Target, the alkaline-shock protein of an unclassified Chloroflexota bacterium (possibly one domain of it): MNENLGTVTIAPNVLITIARLTALAQPGVTRTATSIPGGANRLWSRSTTTTTQDGVQVTIEDGSVAVDLYVIVAQDVNMLQLGQQIQTGVTRAIQDLVGMPVKEVNVFIRDVESSTEETKPNEGSRG

Starting nanobody binder, numbered sequentially along its chain: EVQLVESGGGVVQPGGSLRLSCVASRIDIGSMLLAWYRQTPGNQRDWLATILPDGETAYADSVKGRFTVSRDNAKNTVYLQMNSLRPEDTALYYCRDFVNDYWGQGTLVTVSS

Modelled complex:
């Protein structure tokens, strides 16, 4: 089909920025993590290129994009639903804004933005 | 209300140049994911170029080297400079705010002798 190795010249930082901004636009995402814990540079000989920045790890394999996103979310969000919204949004953003196929988008909720726990009912106080 | 208004389309001879403008209202284009698309008669919309808030750009192979996307934050405007135009560039050109899912109404470019 394609005899010229459909050279993809999209810089990985472009993909990182798209993924990060799309995730941050989802209601309930507070921020991305500033660093990715150990294993962020797990490389395998699948002729892949992996770039990590701003809580996003992008891997390009045979012209397809895989994204690992590390986010911090607000309390009282539906984490499964939010994760799915991020997956769908990031997939569509990459396809629509740079025209690359997306193999997978993995969302890791690293933390919940902490707040004061709701006050317990006044009970058991004697005195 | 957020709106995008394209302008700058027209009739131009092959080999000519045009600069399209996409003016945003009520939203700062400096923080947005903005992209240009075109639609030829009877075909689907094709992605052309994207500009990111940090100024990085991406181009479809079909227009790389001929089209340049840029942004003027003071005018809240994104531009598409189109050089070396060909008859196959004849299309309705759209800008899109991806995050808010707004499209402009489009501006028609006709490349004909």
């Amino acid at each position: 089909m394609n005899e010229n190795l459909g050279t993809v010249t999209i810089a990985p930082n472009v993909l990182i920025t798209i993924a990060r901004l799309t995730a941050l636009a989802q209601p309930g995402v507070t921020r991305t993590a500033t660093s990715i814990p150990g294993g962020a540079n797990r490389l395998w000989s699948r002729s892949t290129t992996t770039t990590t920045q701003d809580g996003v790890q992008v891997t390009i394999e045979d012209g397809s994009v895989a994204v690992d996103l590390y986010v911090i979310v607000a309390q009282d969000v539906n984490m499964l639903q939010l994760g799915q919204q991020i997956q769908t949004g990031v997939t569509r953003a990459i396809q629509d804004l740079v025209g690359m196929p997306v193999k997978e988008v993995n969302v890791f909720i690293r933390d919940v933005e902490s707040s004061t726990e709701e006050t317990k009912p006044n009970e058991g106080s004697r005195g | 209300e957020v709106q995008l208004v394209e302008s700058g389309g027209g009739v131009v001879q092959p080999g000519g140049s045009l600069r399209l403008s996409c003016v945003a209202s009520r939203i700062d284009i400096g923080s947005m994911l903005l992209a240009w698309y075109r639609q030829t008669p009877g075909n689907q919309r094709d992605w052309l170029a994207t500009i990111l808030p940090d100024g990085e750009t991406a181009y479809a192979d079909s227009v790389k080297g001929r089209f340049t996307v840029s942004r003027d934050n003071a005018k809240n405007t994104v531009y598409l400079q189109m050089n070396s135009l060909r008859p196959e560039d004849t299309a309705l050109y759209y800008c899109r705010d991806f995050v808010n899912d707004y499209w402009g109404q489009g501006t028609l470019v006709t490349v004909s002798s």

All structures and binding outcomes here are predictions, and none has been checked by experiment.

## Mutant 1

What does M32→K do in the binder's CDR1?

Result: Predicted binding is essentially unchanged. Neither side chain holds a steady contact with the target, which probably explains why a charge is tolerated. Elsewhere, binder W47 gains packing against target D96 and G99, and binder A58 against target V98, without clear benefit. The starting design remains the baseline.

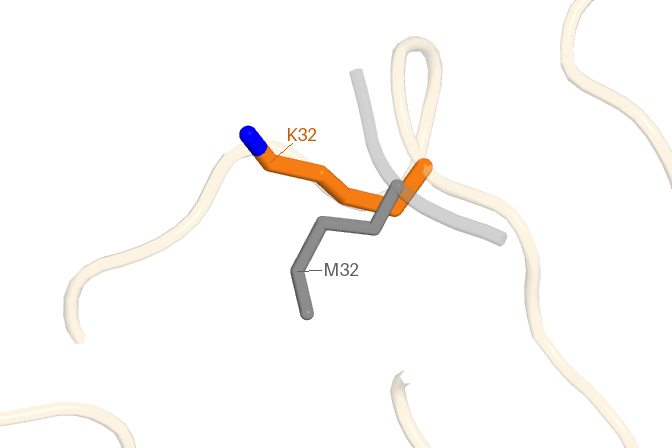
M32→K, with no target residue near enough to draw; close-ups show old side chains in gray, new ones in orange and target residues in blue. The close-ups each come from a single predicted structure, whose polar contacts are dashed; the description keeps to bonds found in a majority of the models.

## Mutant 2

How does the binder respond to D54→H + R96→K, in CDR2 and CDR3?

Result: Predicted affinity is much lower. In the baseline, binder D54 grazes target T17, and binder R96 forms a salt bridge with target D96. Lysine keeps the positive charge with a shorter reach, but the mutant has no reliable pose, and either replacement could be responsible.

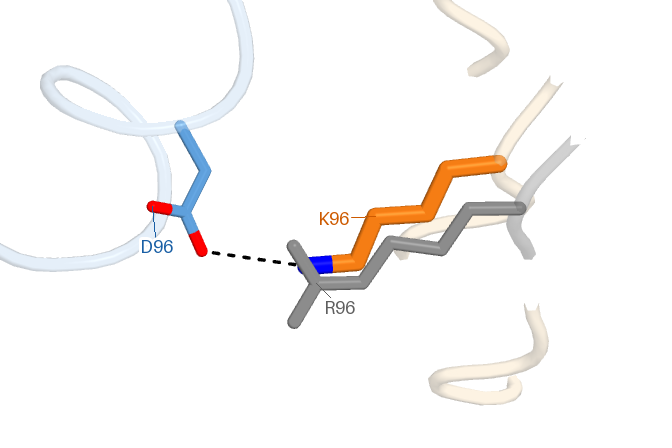
R96→K beside target D96.

## Mutant 3

What follows from E56→G + T57→L, neighbors in CDR2?

Result: Predicted binding is improved, and this mutant becomes the baseline. Binder E56 hydrogen-bonds to target N13 and packs against V14, whereas glycine only skims V14. Binder position 57 brushes V14 before and after. These contacts do not explain the gain, though glycine might let the loop settle more comfortably.

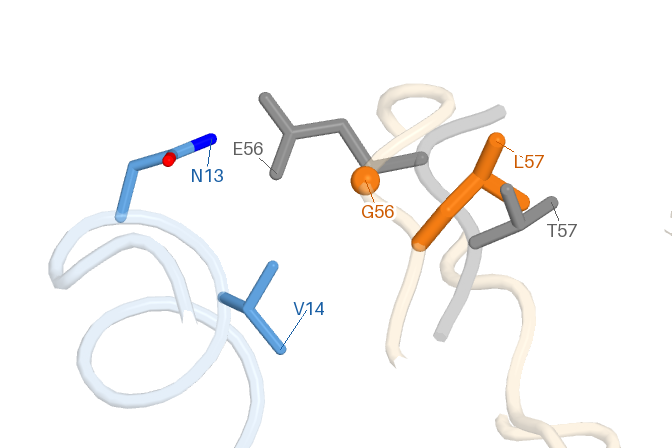
E56→G + T57→L near target N13 and V14.

## Mutant 4

What happens when the same loop takes G56→Y?

Result: Predicted binding is sharply reduced. Binder G56 lies lightly against target V14, and with tyrosine no dependable pose emerges. Since flexible glutamate also fits here, the rigid ring may be too bulky for the space. Glycine stays.

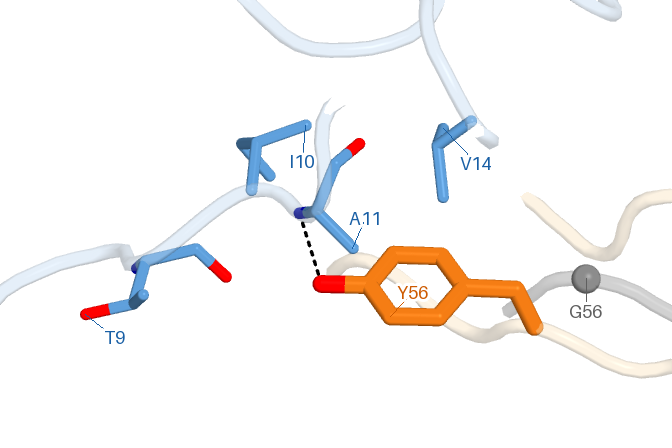
G56→Y with target T9, I10, A11 and V14.

## Mutant 5

How does D54→N + Y59→W fare in CDR2?

Result: Predicted affinity is far lower, and the pose becomes uncertain. Binder D54 now hydrogen-bonds to and packs against target T17 in the baseline, while binder Y59 grazes target V8 and I10. Losing aspartate's charge or enlarging the ring could each be to blame.

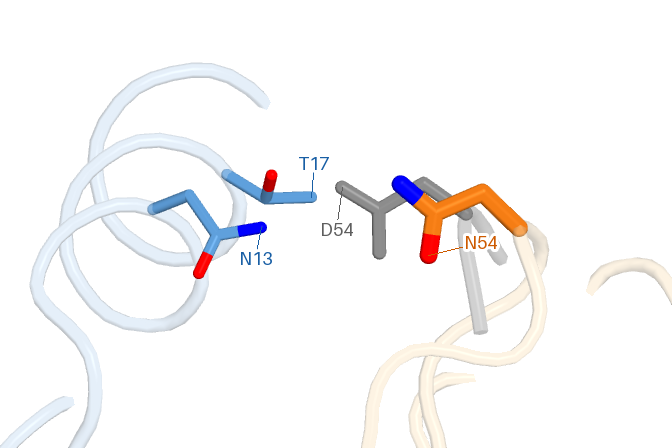
D54→N near target N13 and T17.

## Mutant 6

What is the effect of P53→M + D54→A, also in CDR2?

Result: Predicted binding is greatly reduced. Binder P53 rests on target L21, and binder D54 bonds to target T17. Methionine lacks proline's backbone restraint, and alanine cannot make that hydrogen bond. Either may contribute to the lack of a convincing pose.

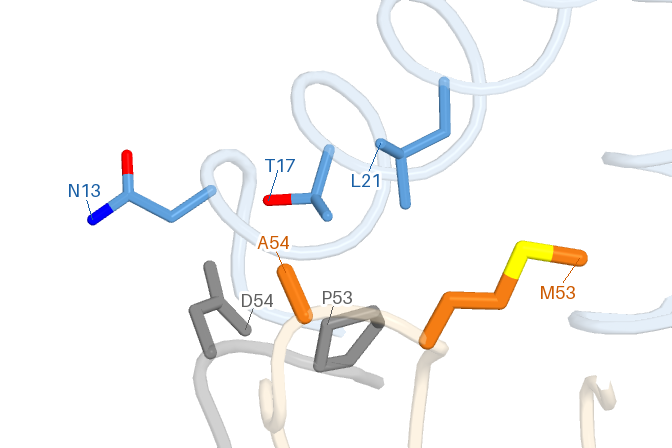
P53→M + D54→A with target N13, T17 and L21.

## Mutant 7

What does removing a CDR2 hydroxyl with Y59→F do?

Result: The mutant's predicted affinity is lower, so tyrosine stays. Binder Y59 lightly touches target V8 and I10, while phenylalanine makes no lasting contact. The hydroxyl may help position the ring at the edge of the interface.

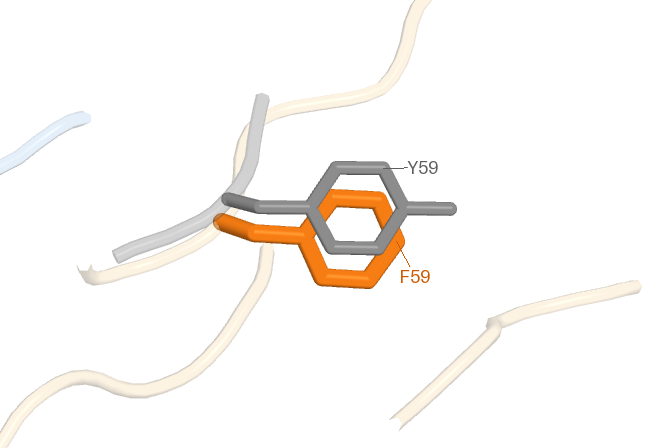
Y59→F, with no target residue near enough to draw.

## Mutant 8

How does the adjacent CDR2 position take A58→M?

Result: Predicted binding is heavily reduced. Binder A58 nestles against target I10 and V98. Methionine matches their hydrophobic character, yet yields no trustworthy pose, suggesting there is little room beyond a methyl group.

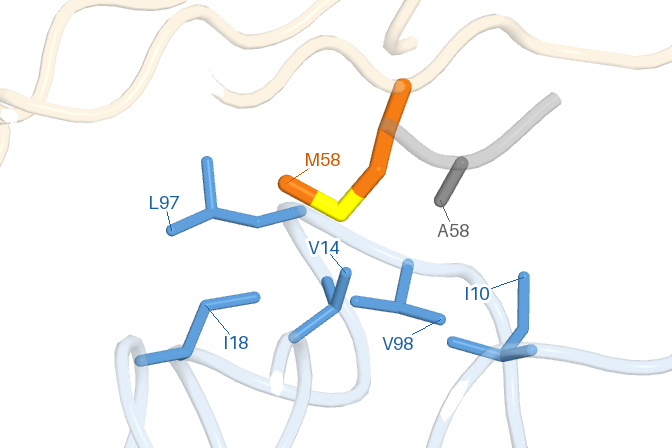
A58→M among target I10, V14, I18, L97 and V98.

## Mutant 9

What does V99→R do in the binder's CDR3?

Result: Predicted affinity is higher, and arginine joins the baseline. Binder V99 has no steady target contact, whereas arginine just reaches target L21 and A25. Both are nonpolar, so the longer side chain probably matters more than its charge.

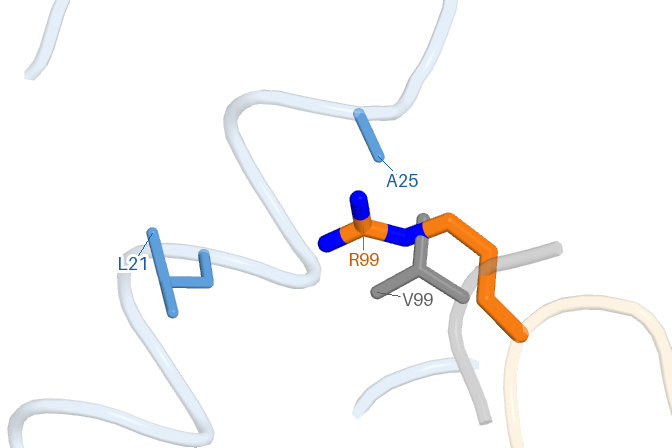
V99→R near target L21 and A25.

## Mutant 10

What comes of A58→P in CDR2?

Result: Predicted binding is strongly reduced. In this baseline, binder A58 brushes target I10, V14 and L97. Proline packs against target V14 and V98, and binder D61 gains contact with target V8, so the contacts alone do not explain the drop. As with methionine, anything larger than alanine may fit poorly, and proline also constrains the backbone.

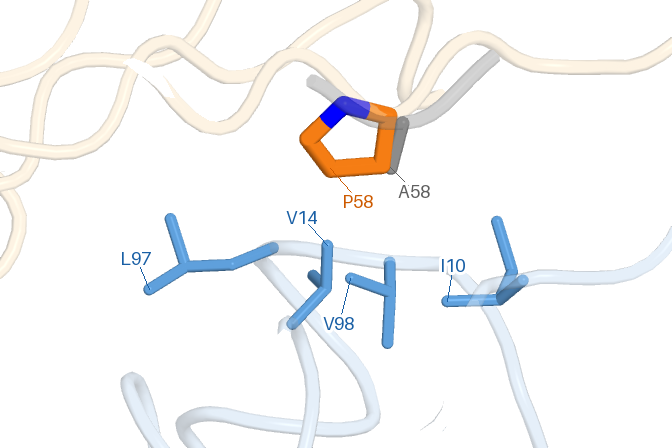
A58→P among target I10, V14, L97 and V98.

## Mutant 11

How does R96→Y play out in CDR3?

Result: Predicted affinity is lower. The binder trades its salt bridge with target D96 for a hydrogen bond from tyrosine to target R92. That neutral partner appears to be an incomplete substitute for the charge pair, and arginine is retained.

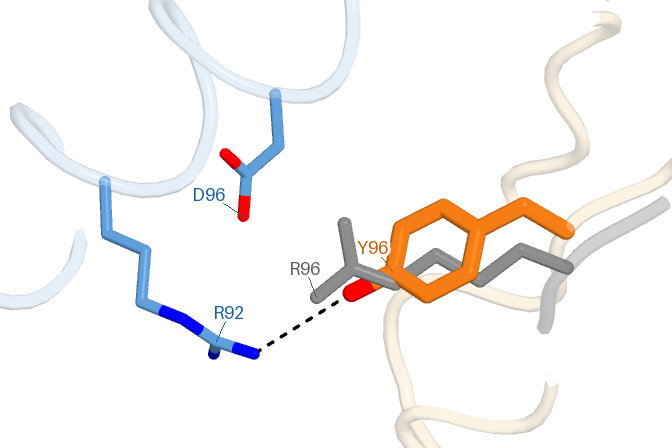
R96→Y with target R92 and D96.

## Mutant 12

What do we get from T50→I + D54→E in CDR2?

Result: Predicted binding is much reduced, with no credible pose. Binder T50 packs against target L97 and hydrogen-bonds to its backbone, and isoleucine lacks the hydroxyl for such a bond. Glutamate keeps the charge of binder D54 but may overshoot its partner, target T17. The two effects cannot be separated.

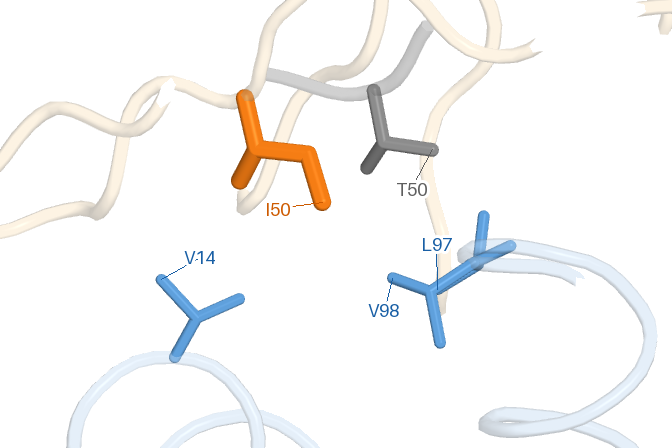
T50→I near target V14, L97 and V98.

## Mutant 13

What does D101→A do in the binder's CDR3?

Result: Predicted affinity is far lower. Neither side chain steadily touches the target, yet the salt bridge between binder R96 and target D96 disappears. New packing of binder L33 against target L21 does not compensate. Binder D101 may work indirectly, holding its own arginine and the surrounding loop in place.

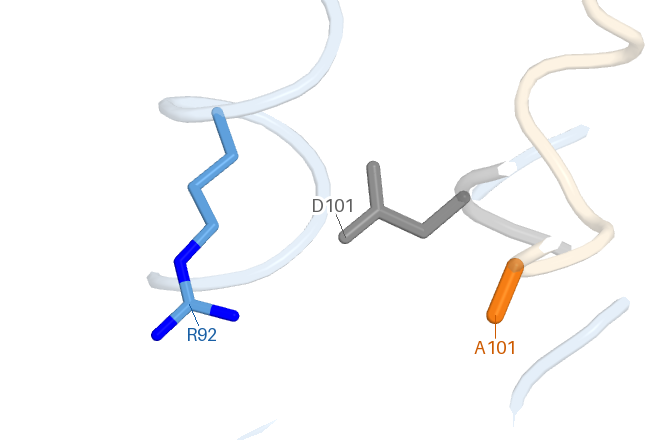
D101→A with target R92.

## Mutant 14

How does L57→F + R99→H, spanning CDR2 and CDR3, compare with the baseline?

Result: Predicted binding is about the same, and the baseline stands. Binder position 57 still only grazes target V14. Where arginine brushes target L21 and A25, histidine packs against L21, T22 and A25 and hydrogen-bonds to T22. Binder D54 also regains packing against target T17. A richer set of contacts need not raise predicted affinity.

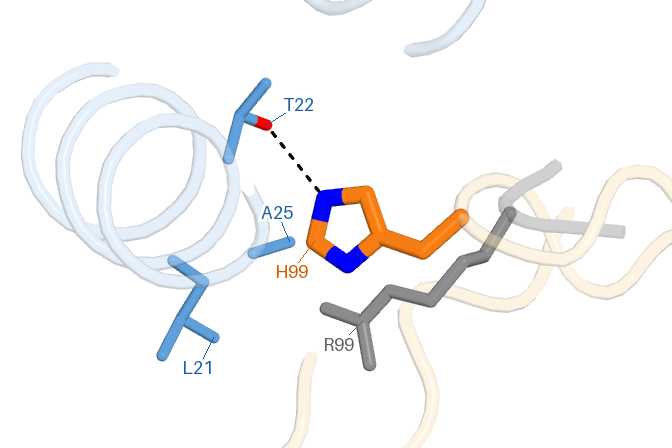
R99→H beside target L21, T22 and A25.

## Mutant 15

What happens with F98→W + R99→L in CDR3?

Result: Predicted affinity is higher, making this the new baseline. Binder F98 lies against target R92, A93, D96 and L97. Tryptophan keeps those partners, extends to target T22 and adds a hydrogen bond to target D96. Leucine lightly touches target L21, T22 and A25, much as arginine does. The larger ring and its NH group offer a plausible explanation, though neither replacement is tested alone.

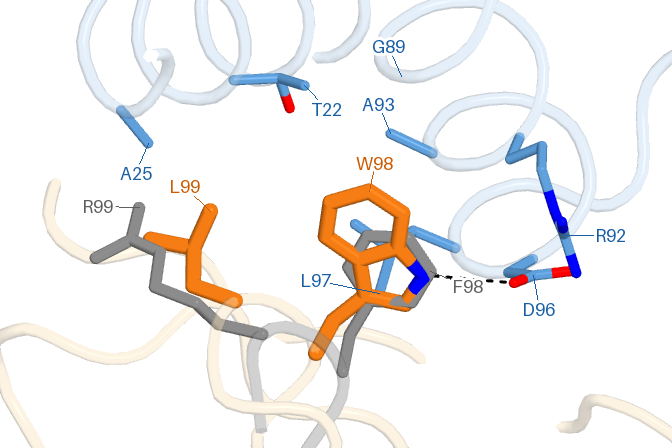
F98→W + R99→L with target T22, A25, G89, R92, A93, D96 and L97.

## Mutant 16

What is the outcome of L52→P + Y59→F in CDR2?

Result: Predicted binding is markedly reduced. Binder L52 covers target V14, T17 and I18, but proline no longer reaches I18. Binder position 59 skims target I10 either way. Binder L33 and L99 gain packing against target I18 and L21, respectively, without rescuing the mutant. Y59→F alone lowers predicted affinity in an earlier baseline, so both replacements may contribute.

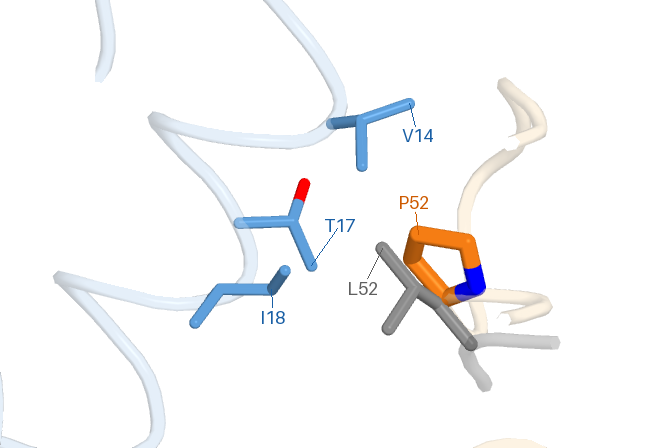
L52→P against target V14, T17 and I18.

## Mutant 17

How does the binder handle A35→V + L52→Y, in CDR1 and CDR2?

Result: Predicted affinity is much lower, and no reliable pose is found. Binder A35 just meets target L97, while binder L52 sits against target V14, T17 and I18. Both replacements add bulk, so crowding at either site is plausible.

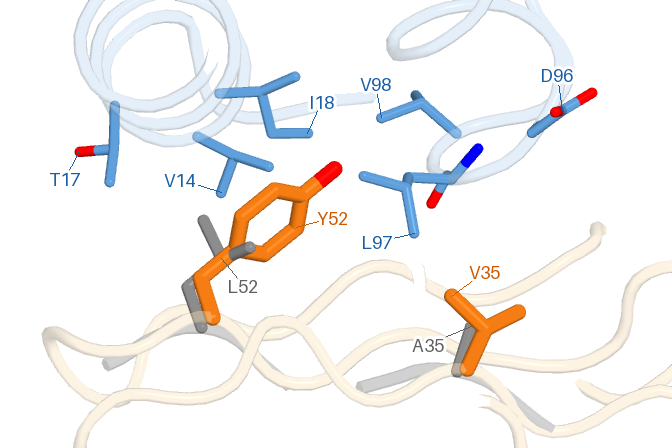
A35→V + L52→Y laid onto the baseline's pose, with target V14, T17, I18, D96, L97 and V98.

## Mutant 18

What does L33→G + A35→V do in CDR1?

Result: Predicted binding is severely reduced, leaving the pose unresolved. Binder L33 packs against target L97, which binder A35 also brushes. Glycine removes that hydrophobic cover, and valine may crowd its surroundings. Either change could account for the loss.

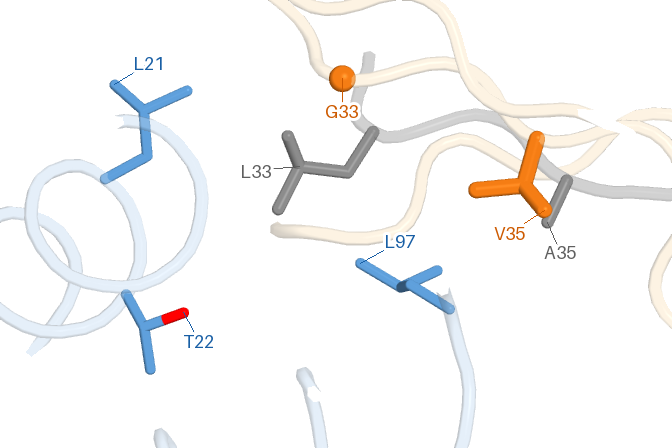
L33→G + A35→V near target L21, T22 and L97.

## What this target wants

The best design overall is mutant 15, which carries E56→G + T57→L + F98→W + V99→L relative to the start. Its predicted affinity is much higher than the starting design's, and its interface is modelled with confidence.

Final sequence: EVQLVESGGGVVQPGGSLRLSCVASRIDIGSMLLAWYRQTPGNQRDWLATILPDGGLAYADSVKGRFTVSRDNAKNTVYLQMNSLRPEDTALYYCRDWLNDYWGQGTLVTVSS

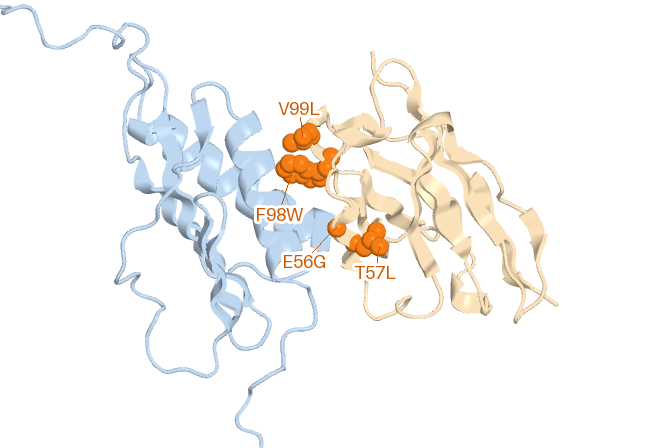
The final complex, with the target in pale blue, the binder in pale orange and side chains that differ from the start as orange spheres.

The predictions favor a binder that encloses target D96 and L97. Binder L33, W47, T50 and W98 pack around L97, while Y37 hydrogen-bonds to the backbone of D96, and W47 and T50 to that of L97. Target D96 is best served by arginine at binder position 96, apparently supported by binder D101. A large aromatic with a hydrogen-bond donor suits binder position 98, with a side chain longer than valine at 99.

Along the target helix from V14 to L21, the favored binder has leucine at 52 and proline at 53 for hydrophobic packing, and aspartate at 54 to bond with target T17. Support for these three is indirect, since each is only replaced alongside another residue. Nearby, the models prefer glycine at binder position 56, paired with leucine at 57, followed by alanine at 58 and tyrosine at 59.

The predictions argue against a bulky ring at binder position 56, methionine or proline at 58, and breaking the salt bridge to target D96. They also caution against stripping binder side chains such as D101 simply because they make no steady contact with the target.